# Nanobody variants against the ribonuclease VapC

VapC is a bacterial ribonuclease, the toxin of VapBC toxin–antitoxin systems. The site considered here spans strands, helices and loops, with several arginines surrounding hydrophobic side chains and a strand aspartate.

Target sequence: MAAIYLDSSAIVKLAVREPESDALRRYLRTRRPRVSSALARTEVMRALLHQGEPARKAGRRVLANLDLLRVDNRVLDLAGGLLPFELRTLDAIHLATAQRLGVDLGRLCTYDERMRDAAEALGLVVIAPC

Starting nanobody (VHH) sequence: EVQLVESGGGVVQPGGSLRLSCAASGFTISNYVLYWYRQAAGIERELIASINKNGRPYYVKSVKGRFTISRDNSENTMYLQMNSLRAEDTGLYYCATLDLNPRYESAHMHWGQGTLVTVSS

Predicted complex (target, then binder):
């Protein structure tokens, strides 16, 4: 029973139609738990901000289907020390959050190349269904 | 201290019904996705149903149409109504949730102790 961690790039594809959305939905159909950071509440809603209320409502619906791990001091401290040096703060918080799953982490799902490269450098298994 | 306690299991004939309860303590279920898993003898636990924070359910194919998951946030309890029970529904039934603010280095699934359902003629 392995959790799948979704970053905000993946979550947005569940809320609005993009080229990869159908493949991502098929991949996730039977996979639980689905996990992300509490940061995703902000990131997803900001990404949908100018797309209108139907998109924002869809984003809230997708977020309700996720287990959102809190951003506590332990996550923040871990994220502050993650390498490489160029890793962006919000990406570091996502990766630190995924690492909190320990042995329960299956795969990390992202469509962001920098997130993928950093996750693979940390030894995480990355997926981007398309 | 987070605890999940299942109840309502028992012995029932094929075609019968049972209602399972999962009482939560040490946290408020309202912000959690809740899961029912079952474990037949000799196999791994399998997800059978989940319910999101807004009460929307998910069912695996083998139970869809026969089982109904629900939550009562005011009673801090989740339920599984099982109708049209079959021999292959026999097993230990666990409720579960993910610890969203773990005290340890790692996040963990919280599991109940399980309640046994036996469907036999």
């Amino acid at each position: 029973m392995a959790a799948i961690y979704l970053d905000s790039s993946a979550i947005v594809k569940l809320a609005v139609r993009e080229p990869e959305s159908d493949a991502l939905r098929r991949y996730l159909r039977t996979r639980r738990p689905r996990v992300s950071s509490a940061l995703a509440r902000t990131e997803v809603m900001r990404a949908l901000l100018h797309q209108g209320e139907p998109a924002r409502k869809a984003g809230r619906r997708v977020l309700a289907n996720l287990d959102l791990l809190r951003v506590d001091n332990r996550v923040l401290d871990l994220a502050g020390g993650l390498l490489p040096f160029e890793l962006r703060t919000l990406d570091a918080i996502h990766l630190a959050t995924a690492q909190r799953l320990g042995v329960d982490l299956g795969r990390l799902c992202t469509y962001d190349e920098r997130m993928r490269d950093a996750a693979e450098a940390l030894g995480l298994v990355v997926i981007a269904p398309c | 201290e987070v605890q999940l306690v299942e109840s309502g299991g028992g012995v029932v004939q094929p075609g019968g019904s049972l209602r399972l309860s999962c009482a939560a303590s040490g946290f408020t279920i309202s912000n959690y996705v809740l899961y029912w898993y079952r474990q037949a003898a000799g196999i791994e636990r399998e997800l059978i149903a989940s319910i999101n924070k807004n009460g929307r359910p998910y069912y695996v194919k083998s139970v869809k149409g026969r089982f109904t998951i629900s939550r009562d946030n005011s009673e801090n309890t989740m339920y599984l109504q099982m109708n049209s029970l079959r021999a292959e529904d026999t097993g230990l039934y666990y409720c579960a949730t993910l610890d969203l603010n773990p005290r340890y280095e790692s996040a963990h699934m919280h599991w109940g102790q399980g309640t046994l359902v036996t469907v036999s003629s």

All structures and outcomes are computed, and none has been tested by experiment. Numbering is sequential along each chain and follows no antibody scheme.

## p.Leu100Ile + p.Ser106Asp

The CDR3 pair p.Leu100Ile + p.Ser106Asp is a predicted gain over the start and becomes the running best. Binder Leu100 lies against target Asp67, Leu68 and Leu69 and forms a backbone hydrogen bond with Arg70, whereas Ile100 holds no lasting contact. However, binder Asp99 now meets target Leu69 and forms salt bridges with Arg70 and Arg100. Binder Asp106 only grazes target Arg100, though its charge may suit this basic area. Neither change can be credited alone.

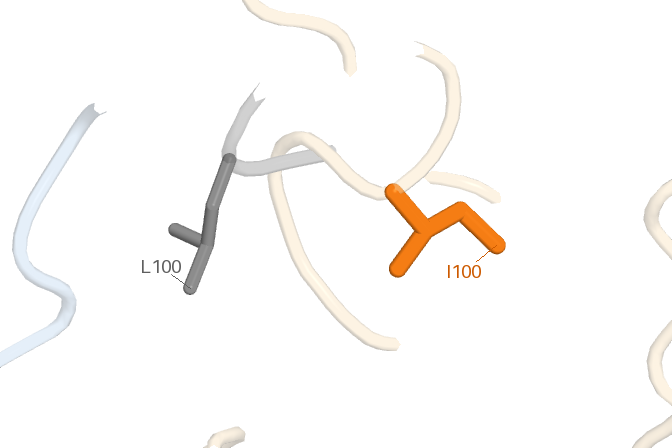
The p.Leu100Ile site, with the old binder laid onto the new pose, the old side chain gray and the new one orange; target residues, elsewhere blue, are too distant to be drawn. Throughout, dashed lines are the polar contacts of just the one model drawn; the text goes by what most predictions agree on, which may be fewer bonds.

## p.Asp106Glu + p.Ala107Gly

The calculation disfavors p.Asp106Glu + p.Ala107Gly. In the running best, binder Asp106 is peripheral, while Ala107 rests against target Leu69 and Arg100 and bonds to the latter's backbone. The variant cannot be placed reliably, possibly because glycine removes a methyl group and loosens the loop.

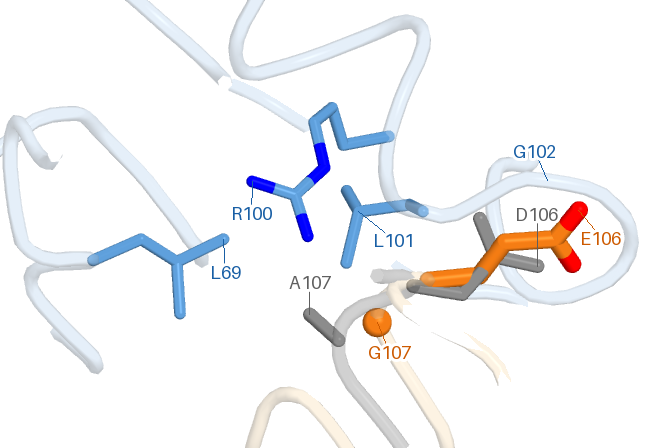
The changes p.Asp106Glu + p.Ala107Gly beside target Leu69, Arg100, Leu101 and Gly102.

## p.Asn52Leu

In CDR2, p.Asn52Leu brings a large predicted loss. Binder Asn52 sits against target Ala64 and Asn65 and hydrogen-bonds to Asn65. A leucine side chain cannot make that bond, which may explain why no dependable binding mode emerges.

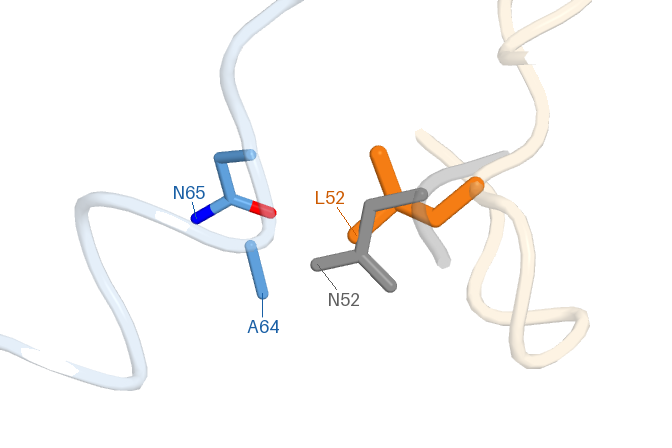
The p.Asn52Leu site with target Ala64 and Asn65.

## p.Asp99Gln + p.Pro102Glu

With p.Asp99Gln + p.Pro102Glu in CDR3, the modelled interaction gets much weaker. Binder Asp99 pairs with target Arg70 and Arg100, while binder Pro102 only brushes target Arg70 and Arg74. The new contacts are uncertain. Losing the salt bridges is a plausible cause, although replacing proline may also relax the loop.

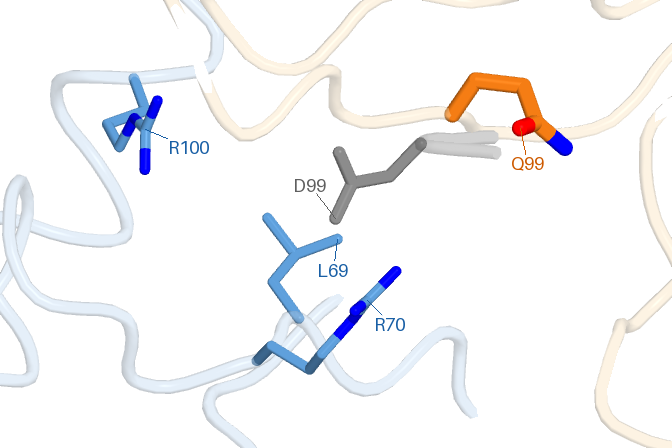
The p.Asp99Gln site with target Leu69, Arg70 and Arg100.

## p.Glu105Ile

The CDR3 change p.Glu105Ile is predicted to be harmful. Binder Glu105 makes a backbone hydrogen bond to target Arg100, whereas isoleucine merely skims target Arg74 and Arg100. A branched, uncharged side chain may shift the backbone and suit these arginines less well.

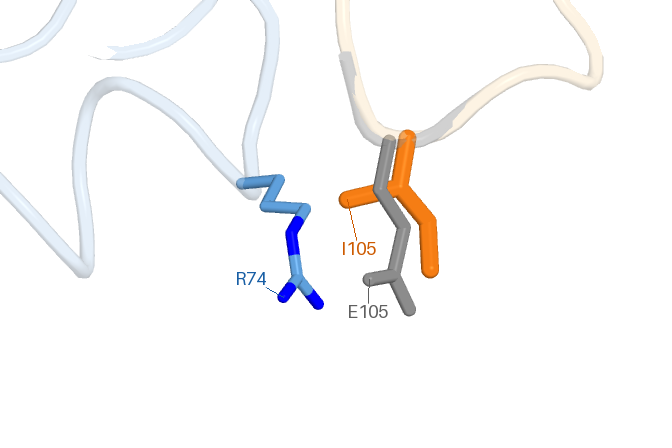
The p.Glu105Ile site near target Arg74.

## p.Leu98Pro

The calculation strongly disfavors p.Leu98Pro. Binder Leu98, in CDR3, nestles among target Val35, Asp67, Leu69 and Leu101. Proline probably cannot fill this largely hydrophobic patch and may distort the backbone, and the variant has no reliable placement.

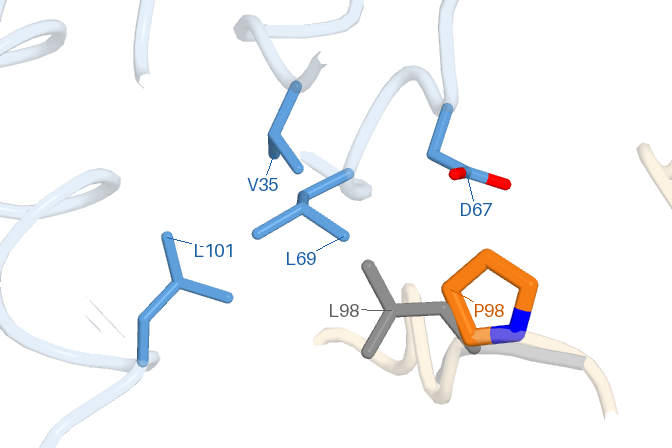
The p.Leu98Pro variant laid onto the earlier pose, with target Val35, Asp67, Leu69 and Leu101.

## p.Tyr32Trp + p.Asp99Ser

Combining p.Tyr32Trp + p.Asp99Ser gives a predicted loss. Binder Tyr32, in CDR1, has only marginal contact with target Arg70, while serine at binder position 99 gives up the charge behind the salt bridges. That seems the likelier cause, but the new arrangement is uncertain and the effects are not separated.

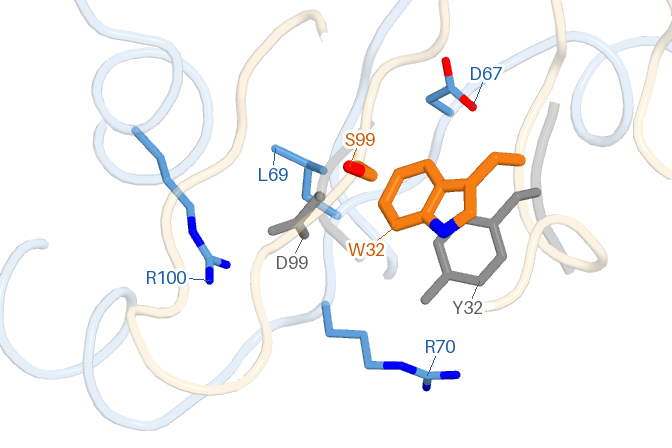
The changes p.Tyr32Trp + p.Asp99Ser with target Asp67, Leu69, Arg70 and Arg100.

## p.Leu98Thr

The change p.Leu98Thr is predicted to be very harmful. Threonine is shorter and more polar than leucine, and no convincing complex emerges. Since it fares badly without proline's backbone restriction, the patch around target Val35 and Leu101 appears to need hydrophobic bulk.

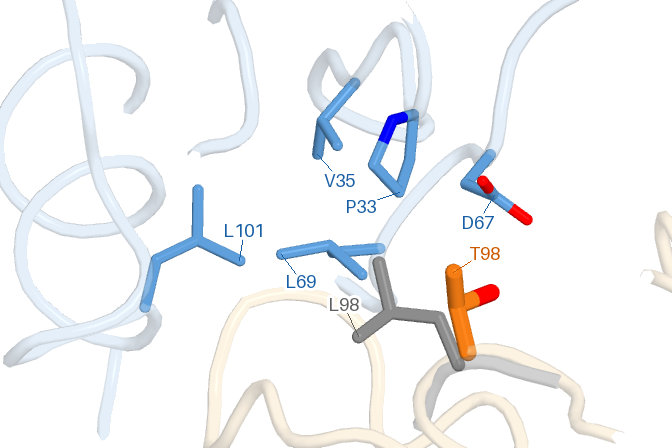
The p.Leu98Thr variant laid onto the earlier pose, with target Pro33, Val35, Asp67, Leu69 and Leu101.

## p.Ile29Phe + p.Asp106Trp

For p.Ile29Phe + p.Asp106Trp, the predicted loss is large. Binder Ile29, in CDR1, has no persistent target contact and Asp106 has little, so the old contacts do not explain the result, and the new ones are unresolved. Larger aromatic side chains might disturb either loop.

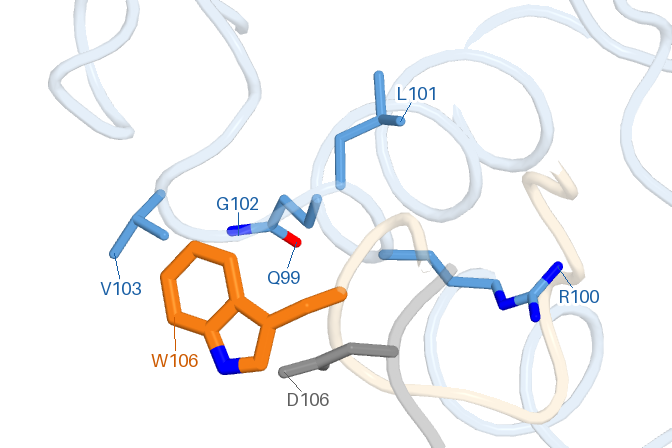
The p.Asp106Trp site laid onto the earlier pose, with target Gln99 through Val103.

## p.Asp99Pro

Introducing p.Asp99Pro makes the modelled interaction much weaker. Proline removes the carboxylate that pairs with target Arg70 and Arg100 and constrains the CDR3 backbone. Either effect could leave the binder without a well-defined position on the target.

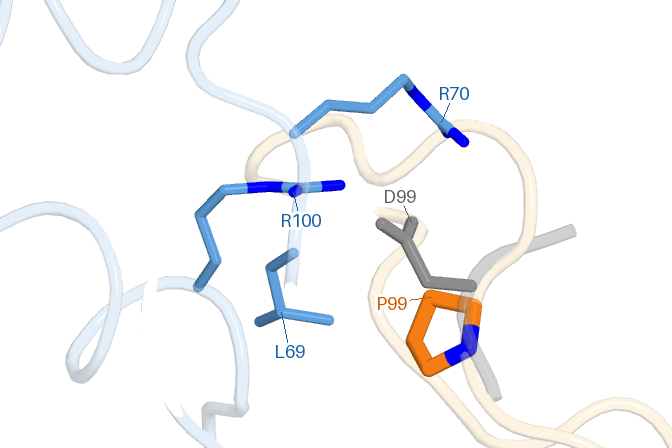
The p.Asp99Pro variant laid onto the earlier pose, with target Leu69, Arg70 and Arg100.

## p.Asp106Glu + p.Ala107Ser

The design with p.Asp106Glu + p.Ala107Ser is disfavored by the calculation. Binder Glu106 makes no stable contact, and Ser107 trades alanine's hold on target Leu69 and Arg100 for a glancing approach to Asp104. Binder Leu98 also loses target Leu69 and Leu101. New backbone bonds from binder Ile100 and Pro102, and a contact between binder His108 and target Leu101, apparently do not compensate.

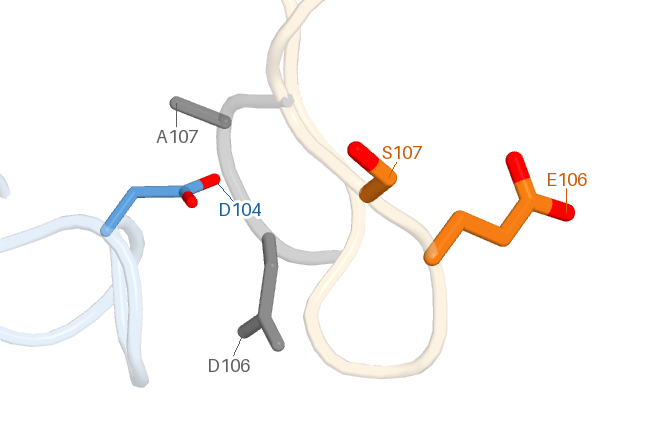
The changes p.Asp106Glu + p.Ala107Ser near target Asp104, with the old binder laid onto the new pose.

## p.Asn52Asp + p.Arg103Gly

The pair p.Asn52Asp + p.Arg103Gly gives a large predicted gain and is carried forward as the running best. Binder Asp52 keeps asparagine's contacts with target Ala64 and Asn65, and binder position 103 still only grazes target Arg74. The additions lie elsewhere: binder Val33 meets target Leu66, and binder Lys53 and Arg56 bond to the backbones of target Ala64 and Arg61, respectively. Both changes make the binder less positive, which may suit this arginine-rich surface, but their shares are unknown.

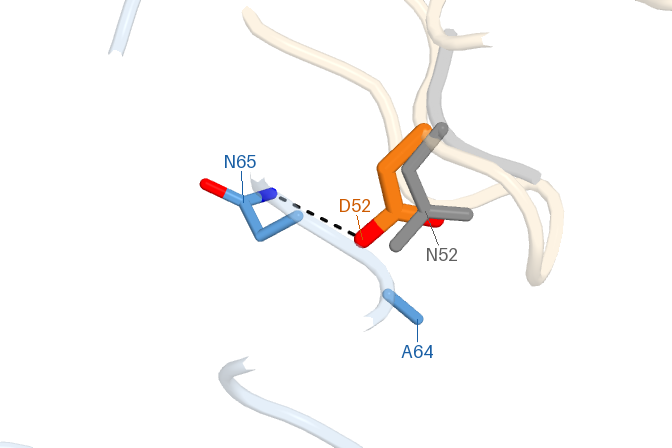
The p.Asn52Asp site with target Ala64 and Asn65.

## p.Tyr35His

In CDR1, p.Tyr35His is strongly disfavored by the calculation. Histidine keeps tyrosine's contact with target Pro33 and its hydrogen bond to Asp67, but neither it nor binder Val33 now packs against that aspartate. The larger ring's fit therefore seems to matter beyond the hydrogen bond.

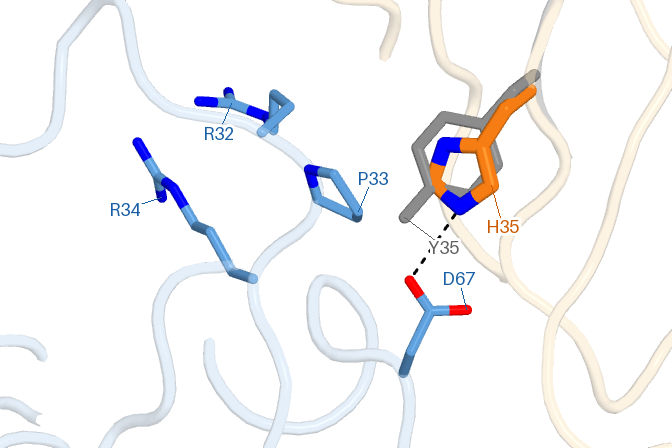
The p.Tyr35His site with target Arg32, Pro33, Arg34 and Asp67.

## p.Asp52Asn + p.Glu105Pro

Together, p.Asp52Asn + p.Glu105Pro produce a large predicted loss. Contacts at both positions are unchanged, but binder Val33 loses target Leu66 and binder Arg56 loses target Arg61. Both pairings had gained when binder Asp52 arrived, hinting that its charge helps organize this region, although Pro105 may also strain CDR3.

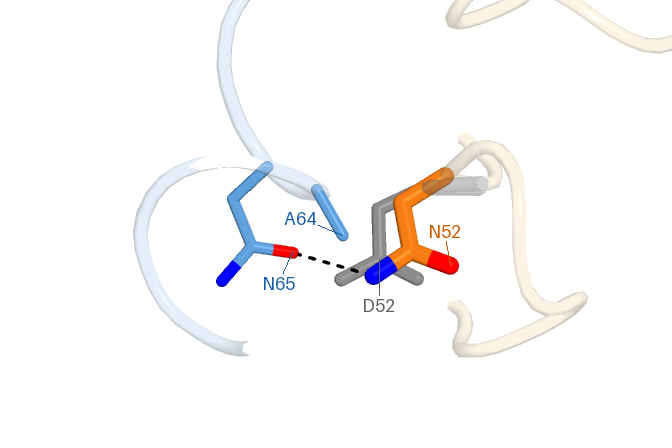
The p.Asp52Asn site with target Ala64 and Asn65.

## p.Ile100Leu

The reversion p.Ile100Leu is predicted to be helpful and is kept. Where isoleucine only brushes target Arg70, leucine bonds to it backbone to backbone and rests against Asp67. Binder Asn54, Asn101 and Gly103 gain contacts with target Ala64, Arg70 and Arg100, respectively. These seem to outweigh the loss of binder Asp99's salt bridge to target Arg100 and of packing against target Leu69. Leucine branches farther from the backbone, which may let the loop settle more easily.

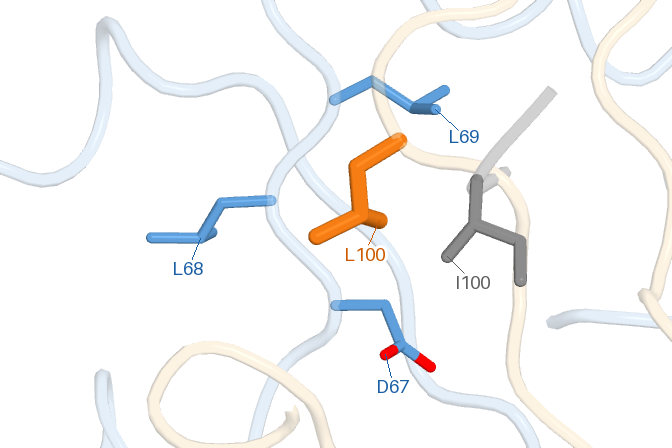
The p.Ile100Leu site with target Asp67, Leu68 and Leu69, the old binder laid onto the new pose.

## Overall best: p.Asn52Asp + p.Arg103Gly + p.Ser106Asp

This last design is the best overall, with a confidently modelled interface and a large predicted gain over the start.

Final sequence: EVQLVESGGGVVQPGGSLRLSCAASGFTISNYVLYWYRQAAGIERELIASIDKNGRPYYVKSVKGRFTISRDNSENTMYLQMNSLRAEDTGLYYCATLDLNPGYEDAHMHWGQGTLVTVSS

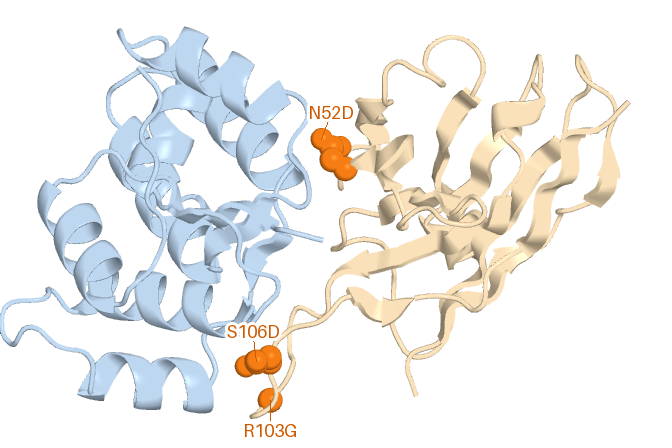
The final complex, with the target pale blue, the binder pale orange and side chains that differ from the start as orange spheres.

The predictions favor a binder that covers the target's strands closely. That means leucine at binder position 98 against target Val35 and Leu101, and tyrosine at binder position 35 bonded to target Asp67. Binder Leu100 and Ala107 add backbone bonds to target Arg70 and Arg100, respectively.

Around this core, the predictions favor acidic side chains and less positive charge: binder Asp52 beside target Asn65, with Asp99 and Glu105 in CDR3. Binder Asp52, Gly103 and Asp106 fit this pattern, though each is supported only by paired changes. The calculation argues against proline or threonine at binder position 98, loss of the acid at 99, leucine at 52, isoleucine at 105 and histidine at 35.